Scientist: The target is an acylphosphatase: MRDEGTRRVRVLVSGQVQGVFFRATCAHEAEDAGVSGWVRNRSDGRVEAVFEGRPPAVAHMVAWMRHGPPEARVDAVAVSEEPAVEEPAAEAAPGGRSPSRPGTRAASEPAAGAHGFVVLR

The starting binder is a nanobody: QVQLQESGGGLVQAGGSLRLSCAASGNVSSSMPMGWYRQAPGKEREFVAGIVRGFIEYADSVKGRFTISRDNAKNTVYLQMNSLKPEDTAVYYCAAFPSGSREVYWGQGTQVTVSS

This is the structural model for those sequences.
Amino acid sequence: MRDEGTRRVRVLVSGQVQGVFFRATCAHEAEDAGVSGWVRNRSDGRVEAVFEGRPPAVAHMVAWMRHGPPEARVDAVAVSEEPAVEEPAAEAAPGGRSPSRPGTRAASEPAAGAHGFVVLR
Amino acid sequence: QVQLQESGGGLVQAGGSLRLSCAASGNVSSSMPMGWYRQAPGKEREFVAGIVRGFIEYADSVKGRFTISRDNAKNTVYLQMNSLKPEDTAVYYCAAFPSGSREVYWGQGTQVTVSS
């Protein structure tokens, strides 16, 4: 694929991962690596993130998620590949993956854009 | 190669306040993540509060009572602790996590003791 320069993954981590500075440090690491996406705490106690960017940078983020910040204890990491939604410098995708047009979780999942990385509530 | 020096710990009565400081030196940047952790006797070290760039995060047990802030010119992070409870008694550690190094640097810790 000519545009092998864009990879998107969804990562779920389990363990003692909430309330341990995971989201903020994840966002910092992503920004430094040039990775777009977001991170949030889930109500089930997991941390969920989406990373989109160059494959080596995305791989770096996945590796980082296996350990997290100090005093986090990561018990399991689930990684799912997704079709890239972020187009280089392009408009938002016509829809498809996470963003749903009508009446779903729109407010909690911003489209990954050229703006970098977002910490969700 | 980051050195961290905590100060401001001490003995305080329940309901009182303390302000901890953590000065970072060595190979530092104003955007590096820094945070406070604490360890009470017989317990594991736990996260208290952290700051990186525009993000601030608190442990649930301290939210509303503790405030973290940073003085970028001095590479110093502060923890204002209000409404202290005996359960806050612990050694408080400062930590820094410079990007790209994957190392975590810890201070020596400062004792906070809250008497009832």
């Amino acid at each position: 694929m000519r545009d092998e320069g864009t990879r998107r993954v969804r990562v779920l981590v389990s363990g003692q991962v909430q309330g341990v500075f995971f989201r903020a440090t994840c966002a910092h690491e992503a920004e430094d690596a040039g990775v777009s996406g977001w991170v949030r705490n889930r109500s089930d106690g997991r941390v969920e993130a989406v990373f989109e960017g160059r494959p080596p940078a995305v791989a770096h983020m996945v590796a980082w998620m296996r350990h997290g910040p100090p005093e986090a204890r990561v018990d399991a990491v689930a990684v799912s590949e997704e079709p890239a939604v972020e187009e280089p410098a392009a408009e938002a995708a016509p829809g498809g993956r996470s963003p749903s047009r009508p009446g779903t979780r729109a407010a909690s999942e911003p489209a990954a854009g050229a703006h970098g990385f977002v910490v969700l509530r | 190669q980051v050195q961290l020096q905590e100060s401001g710990g001490g003995l305080v009565q329940a309901g009182g306040s303390l302000r901890l400081s953590c000065a970072a030196s060595g190979n530092v940047s104003s955007s590096m993540p820094m945070g406070w952790y604490r360890q009470a006797p017989g317990k594991e070290r736990e996260f208290v509060a952290g700051i990186v760039r525009g993000f601030i995060e608190y442990a649930d047990s301290v939210k509303g009572r503790f405030t973290i802030s940073r003085d970028n010119a001095k590479n110093t992070v502060y923890l204002q602790m209000n409404s202290l409870k005996p359960e806050d008694t612990a050694v408080y550690y400062c930590a820094a996590f410079p990007s790209g190094s994957r190392e975590v640097y810890w201070g020596q810790g400062t004792q906070v003791t809250v008497s009832s």

How does it sit?

Colleague: Numbering sequentially along each chain, the binder's CDR2 meets a target helix, with V52 and F55 against target A24, and salt bridges from R53 and E57 to target E31 and R23. In CDR3, F97 rests on target F21, T25, P69 and P70. Framework F47 covers target G19 to F21, while framework Y37 and R45 meet target E71. All structures and binding outcomes here are computed, not measured.

Scientist: Any binding benefit from F97S in the binder?

Colleague: None, it's a predicted liability. The ring lies against target F21, T25, P69 and P70, whereas serine makes no lasting contact, probably leaving that largely nonpolar patch uncovered. The starting design remains our reference, the best so far.

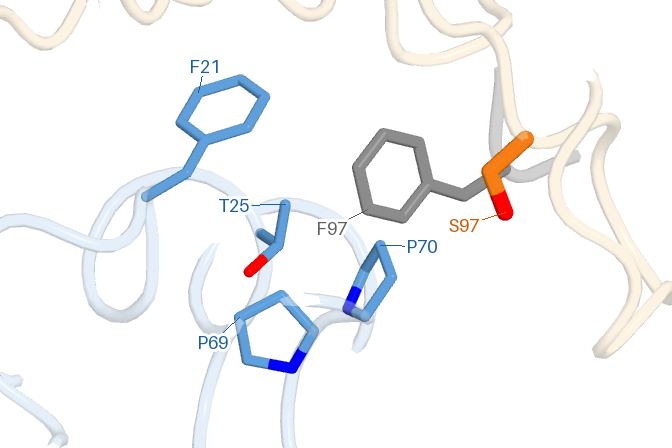
Binder swap F97S, with the old side chain gray, the new one orange, and target F21, T25, P69 and P70 blue. In every panel, a dashed line is a polar contact in that particular model; the text goes by what most predictions agree on, which may be fewer bonds.

Scientist: Does I51Y strengthen the binder's hold?

Colleague: No, predicted binding stays roughly where it was. Either side chain at this CDR2 position only grazes target F21, so the ring seems to add little. Binder E57 loses its hydrogen bond to the target's A24 backbone. I51 stays.

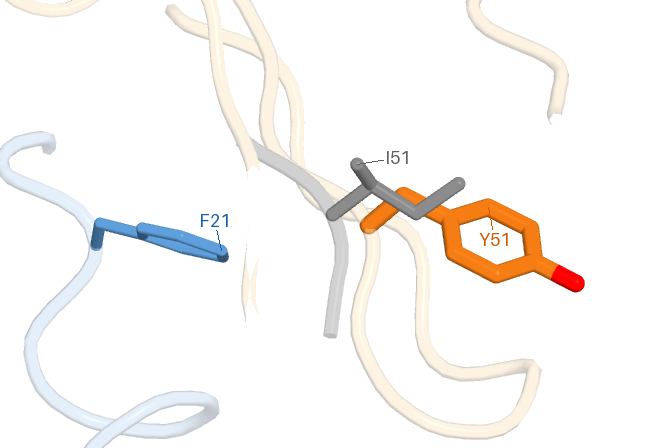
Binder swap I51Y beside target F21.

Scientist: How does F97A affect recognition of the target?

Colleague: Predicted recognition suffers. Alanine loses the ring's packing, and binder E57 again lets go of target A24. Since polar and nonpolar small residues both fall short, the missing bulk is the likely cause.

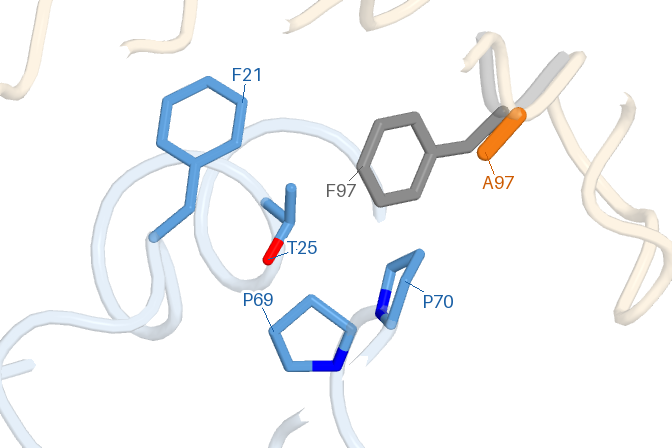
Binder swap F97A with target F21, T25, P69 and P70.

Scientist: Does G50Y weaken or strengthen the grip?

Colleague: It weakens the predicted grip greatly. This CDR2 glycine just brushes target F21, and there may be no room for a ring. The variant can't be placed reliably, so crowding is only an inference.

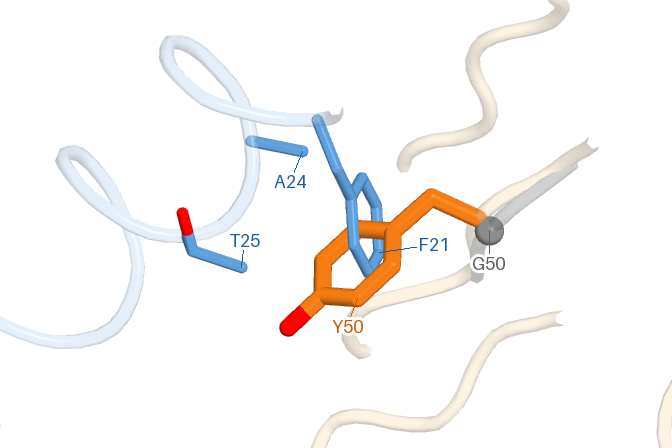
Binder swap G50Y, laid onto the earlier design's pose, with target F21, A24 and T25.

Scientist: What's the effect of P33A+R53H+V104A?

Colleague: Positive, as modelled. In CDR1, position 33 shifts its packing from target H28 to F21. Position 53 trades its salt bridge with target E31 for packing on H28, while CDR3's 104 still touches target P70. Binder E57 gains packing on target R23, and binder S99 loses its hydrogen bond to target H28. No swap can be credited alone, but together they become the reference.

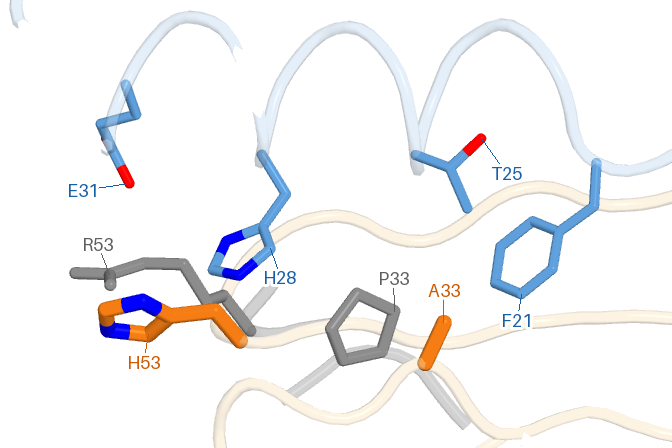
Binder swaps P33A+R53H with target F21, T25, H28 and E31.

Scientist: Any benefit from H53V on that background?

Colleague: None, it's a large predicted liability. Histidine lies against target H28, while valine finds no stable partner, perhaps lacking the reach and flat face. Binder F55 also comes off target H28 and E31, and binder E57 loses a hydrogen bond to the target's R23 backbone.

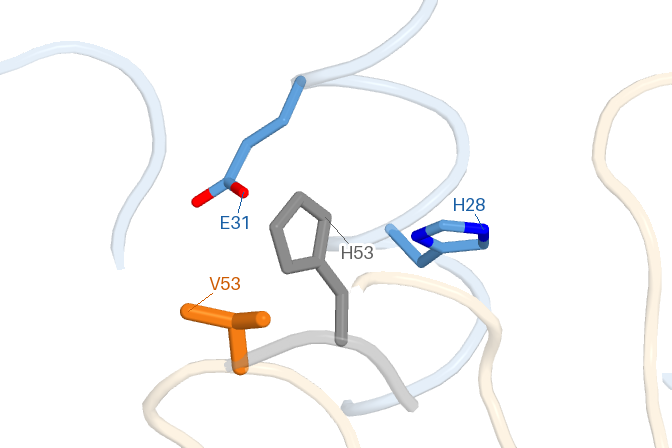
Binder swap H53V with target H28 and E31.

Scientist: Does F55L+S101N+R102D strengthen the hold?

Colleague: No, predicted binding gets weaker. In the reference, F55 spans target A24, A27, H28, E31 and V119; leucine keeps only A24 and V119. In CDR3, aspartate loses R102's hydrogen bond and packing with target H67, while 101 stays unengaged. Either loss could matter.

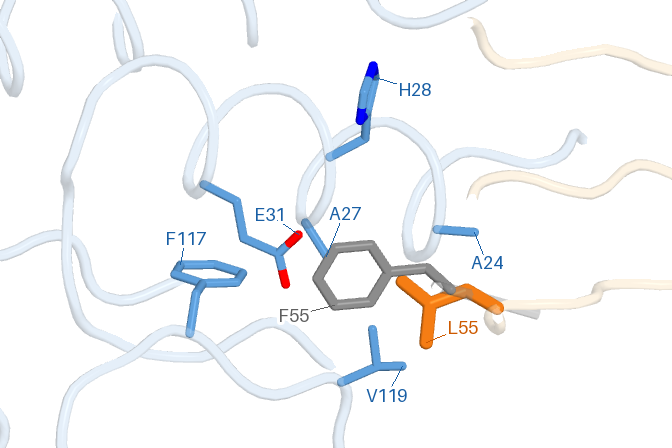
Binder swap F55L with target A24, A27, H28, E31, F117 and V119.

Scientist: Help me understand what V52L does to recognition.

Colleague: It suffers badly in the prediction. Valine nestles against target F21, A24, T25 and H28. Leucine reaches A27 but leaves F21 and T25, and binder H53 and F55 both lose target H28. The longer side chain probably displaces its neighbours.

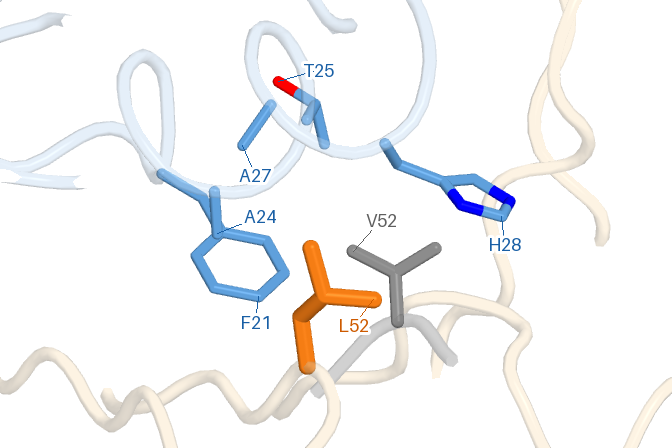
Binder swap V52L with target F21, A24, T25, A27 and H28.

Scientist: Is the grip weaker or stronger with V52I+H53N+Y58R?

Colleague: Weaker, as computed. Isoleucine keeps target A24 and H28 but loses F21 and T25. Asparagine replaces ring packing on target H28 with a hydrogen bond, and arginine loses Y58's faint touch on target R23. Poorer CDR2 packing is plausible, though the swaps can't be separated.

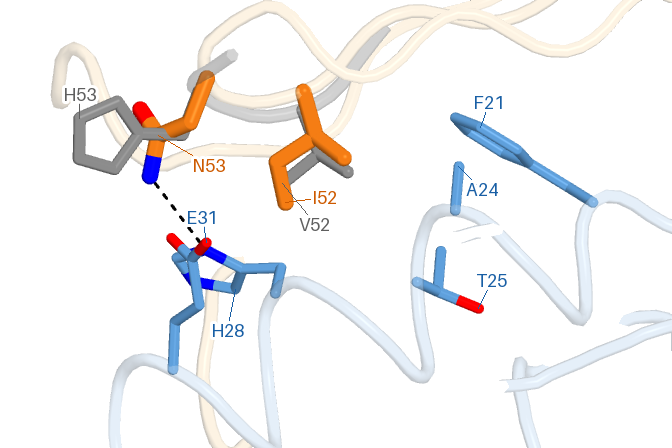
Binder swaps V52I+H53N with target F21, A24, T25, H28 and E31.

Scientist: Briefly, what's the effect of F55D?

Colleague: Strongly negative for predicted binding. The ring's broad packing disappears, and a negative charge lands near target E31, which probably repels it. Binder A33 and H53 also lose their packing.

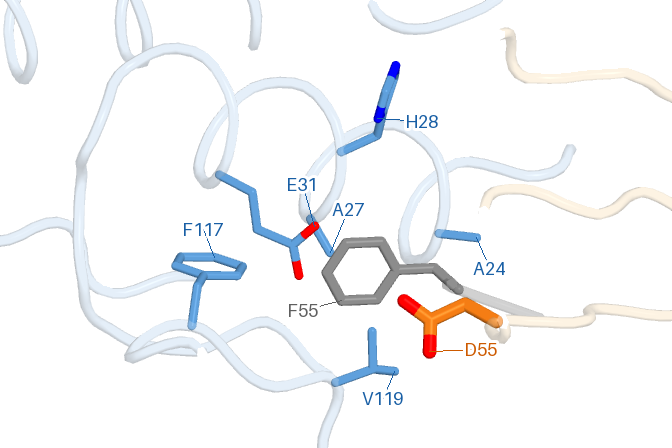
Binder swap F55D with target A24, A27, H28, E31, F117 and V119.

Scientist: Any gain from A33P+G50D+I51V?

Colleague: None, it's a major predicted liability. In the reference, A33 rests on target F21, which G50 and I51 skim. The variant has no dependable placement, so contacts can't explain the result. Aspartate may fit poorly beside that ring, but it isn't tested alone.

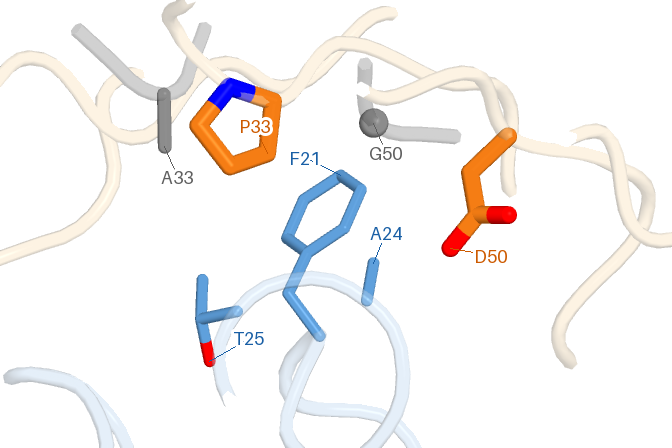
Binder swaps A33P+G50D with target F21, A24 and T25.

Scientist: Does F55M tighten the hold?

Colleague: No, binding is expected to weaken. Methionine keeps target A24, A27 and H28 but loses E31 and V119. A flexible hydrophobic chain apparently covers this surface less well than a broad ring.

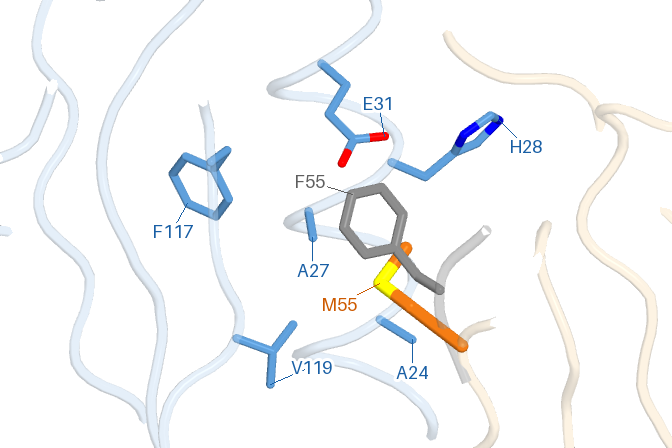
Binder swap F55M with target A24, A27, H28, E31, F117 and V119.

Scientist: What does I51Y do to recognition in the current reference?

Colleague: Here, predicted recognition suffers. Like isoleucine, tyrosine scarcely reaches target F21, and contacts appear elsewhere, including binder F97 with target P69, so the contacts don't explain the drop. A swap tolerated in one background can cost something in another.

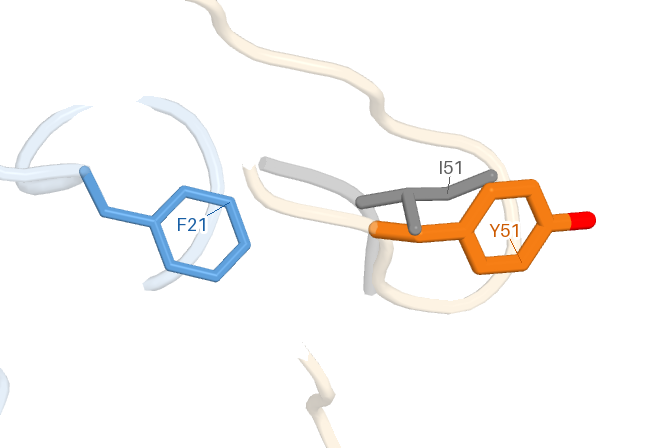
Binder swap I51Y with target F21.

Scientist: Does G100S loosen or tighten the grip?

Colleague: It tightens the modelled grip. This CDR3 glycine has no regular partner, whereas serine hydrogen-bonds through its backbone to target E29. Being less flexible, serine may settle the loop. Binder F47 and F97 gain packing on target V20 and T25 respectively, although binder K63 approaches the like-charged target R23. This variant becomes the reference.

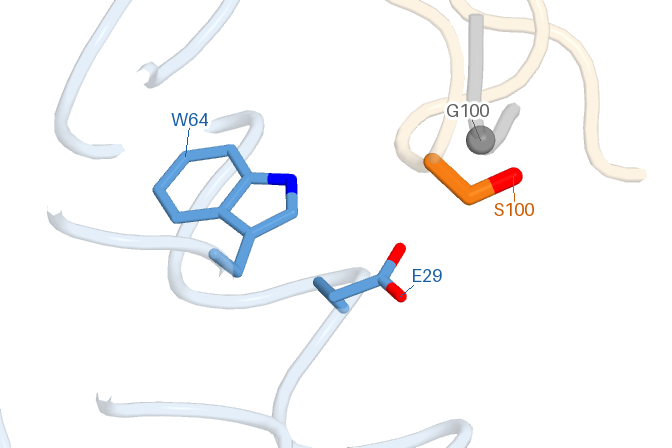
Binder swap G100S with target E29 and W64.

Scientist: How does S31D+I56T+S99V affect binding?

Colleague: Neutral, by prediction. Binder positions 31 and 56 remain on the fringes of target H28 and A24. Valine at 99 gives up serine's hydrogen bonds to target H28 and E29 but adds packing on T25, E29 and W64. Binder S100 and R102 lose hydrogen bonds too. Gains and losses may cancel, and the reference stands.

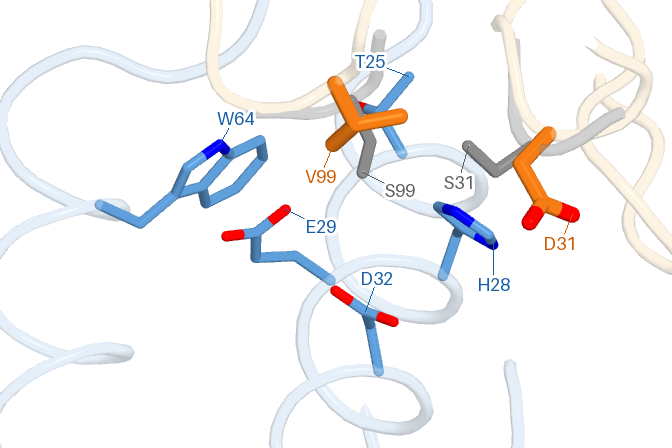
Binder swaps S99V+S31D with target T25, H28, E29, D32 and W64.

Scientist: Any benefit from I51S+V52H+F97Y?

Colleague: None, predicted binding is far worse. I51 is marginal to the interface, but binder V52 and F97 both press on target F21. Larger, more polar replacements might disrupt that fit, though without a trustworthy pose or separate swaps, the cause stays open.

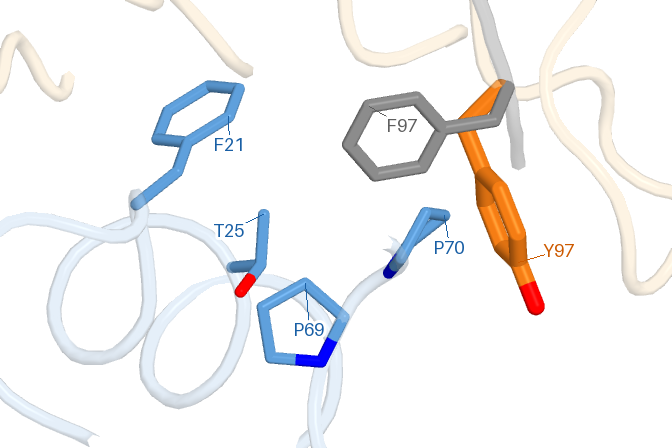
Binder swap F97Y, laid onto the earlier design's pose, with target F21, T25, P69 and P70.

Scientist: Does S99T strengthen the hold?

Colleague: Yes, it strengthens predicted binding, and it's kept. Threonine retains serine's hydrogen bonds to target H28 and E29, its packing on H28 and its backbone hydrogen bond to W64, while adding packing on T25. It seems to offer some of valine's bulk without sacrificing the hydroxyl.

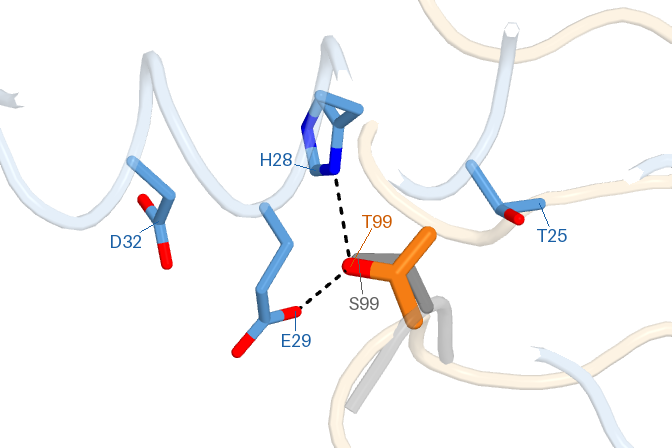
Binder swap S99T with target T25, H28, E29 and D32.

Scientist: Which design comes out best overall?

Colleague: The one carrying P33A+R53H+S99T+G100S+V104A. Its interface is confidently modelled, and it's predicted to bind far better than the start: QVQLQESGGGLVQAGGSLRLSCAASGNVSSSMAMGWYRQAPGKEREFVAGIVHGFIEYADSVKGRFTISRDNAKNTVYLQMNSLKPEDTAVYYCAAFPTSSREAYWGQGTQVTVSS

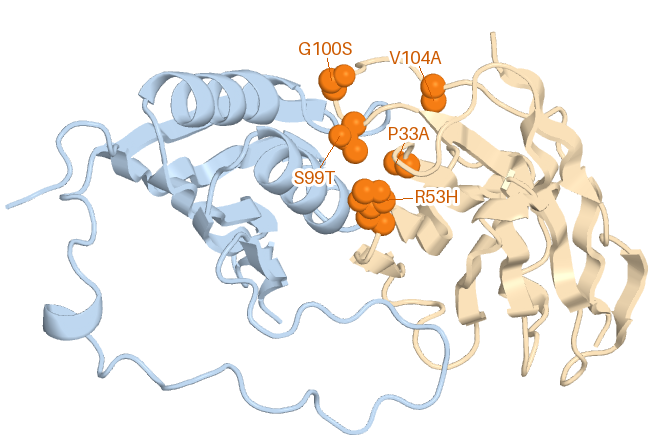
The whole final complex, target pale blue and binder pale orange, with side chains that differ from the start as orange spheres.

Scientist: So what does this target want from a binder?

Colleague: The predictions favor close packing around target F21 and the neighbouring helix. On the binder, that means phenylalanines at 55 and 97, compact valine at 52, histidine at 53 against target H28, and glycine at 50. Alanines at 33 and 104 fit, though their separate worth is unknown, and framework F47 covers the target loop ending at F21.

Around that core, they favor polar partners: binder E57 and R45 for target R23 and E71, threonine at 99 and serine at 100 for target E29, and binder R102 for target H67. They argue against replacing the rings at 53, 55 or 97 with small side chains, enlarging 50 or 52, or putting a negative charge at 55 beside target E31.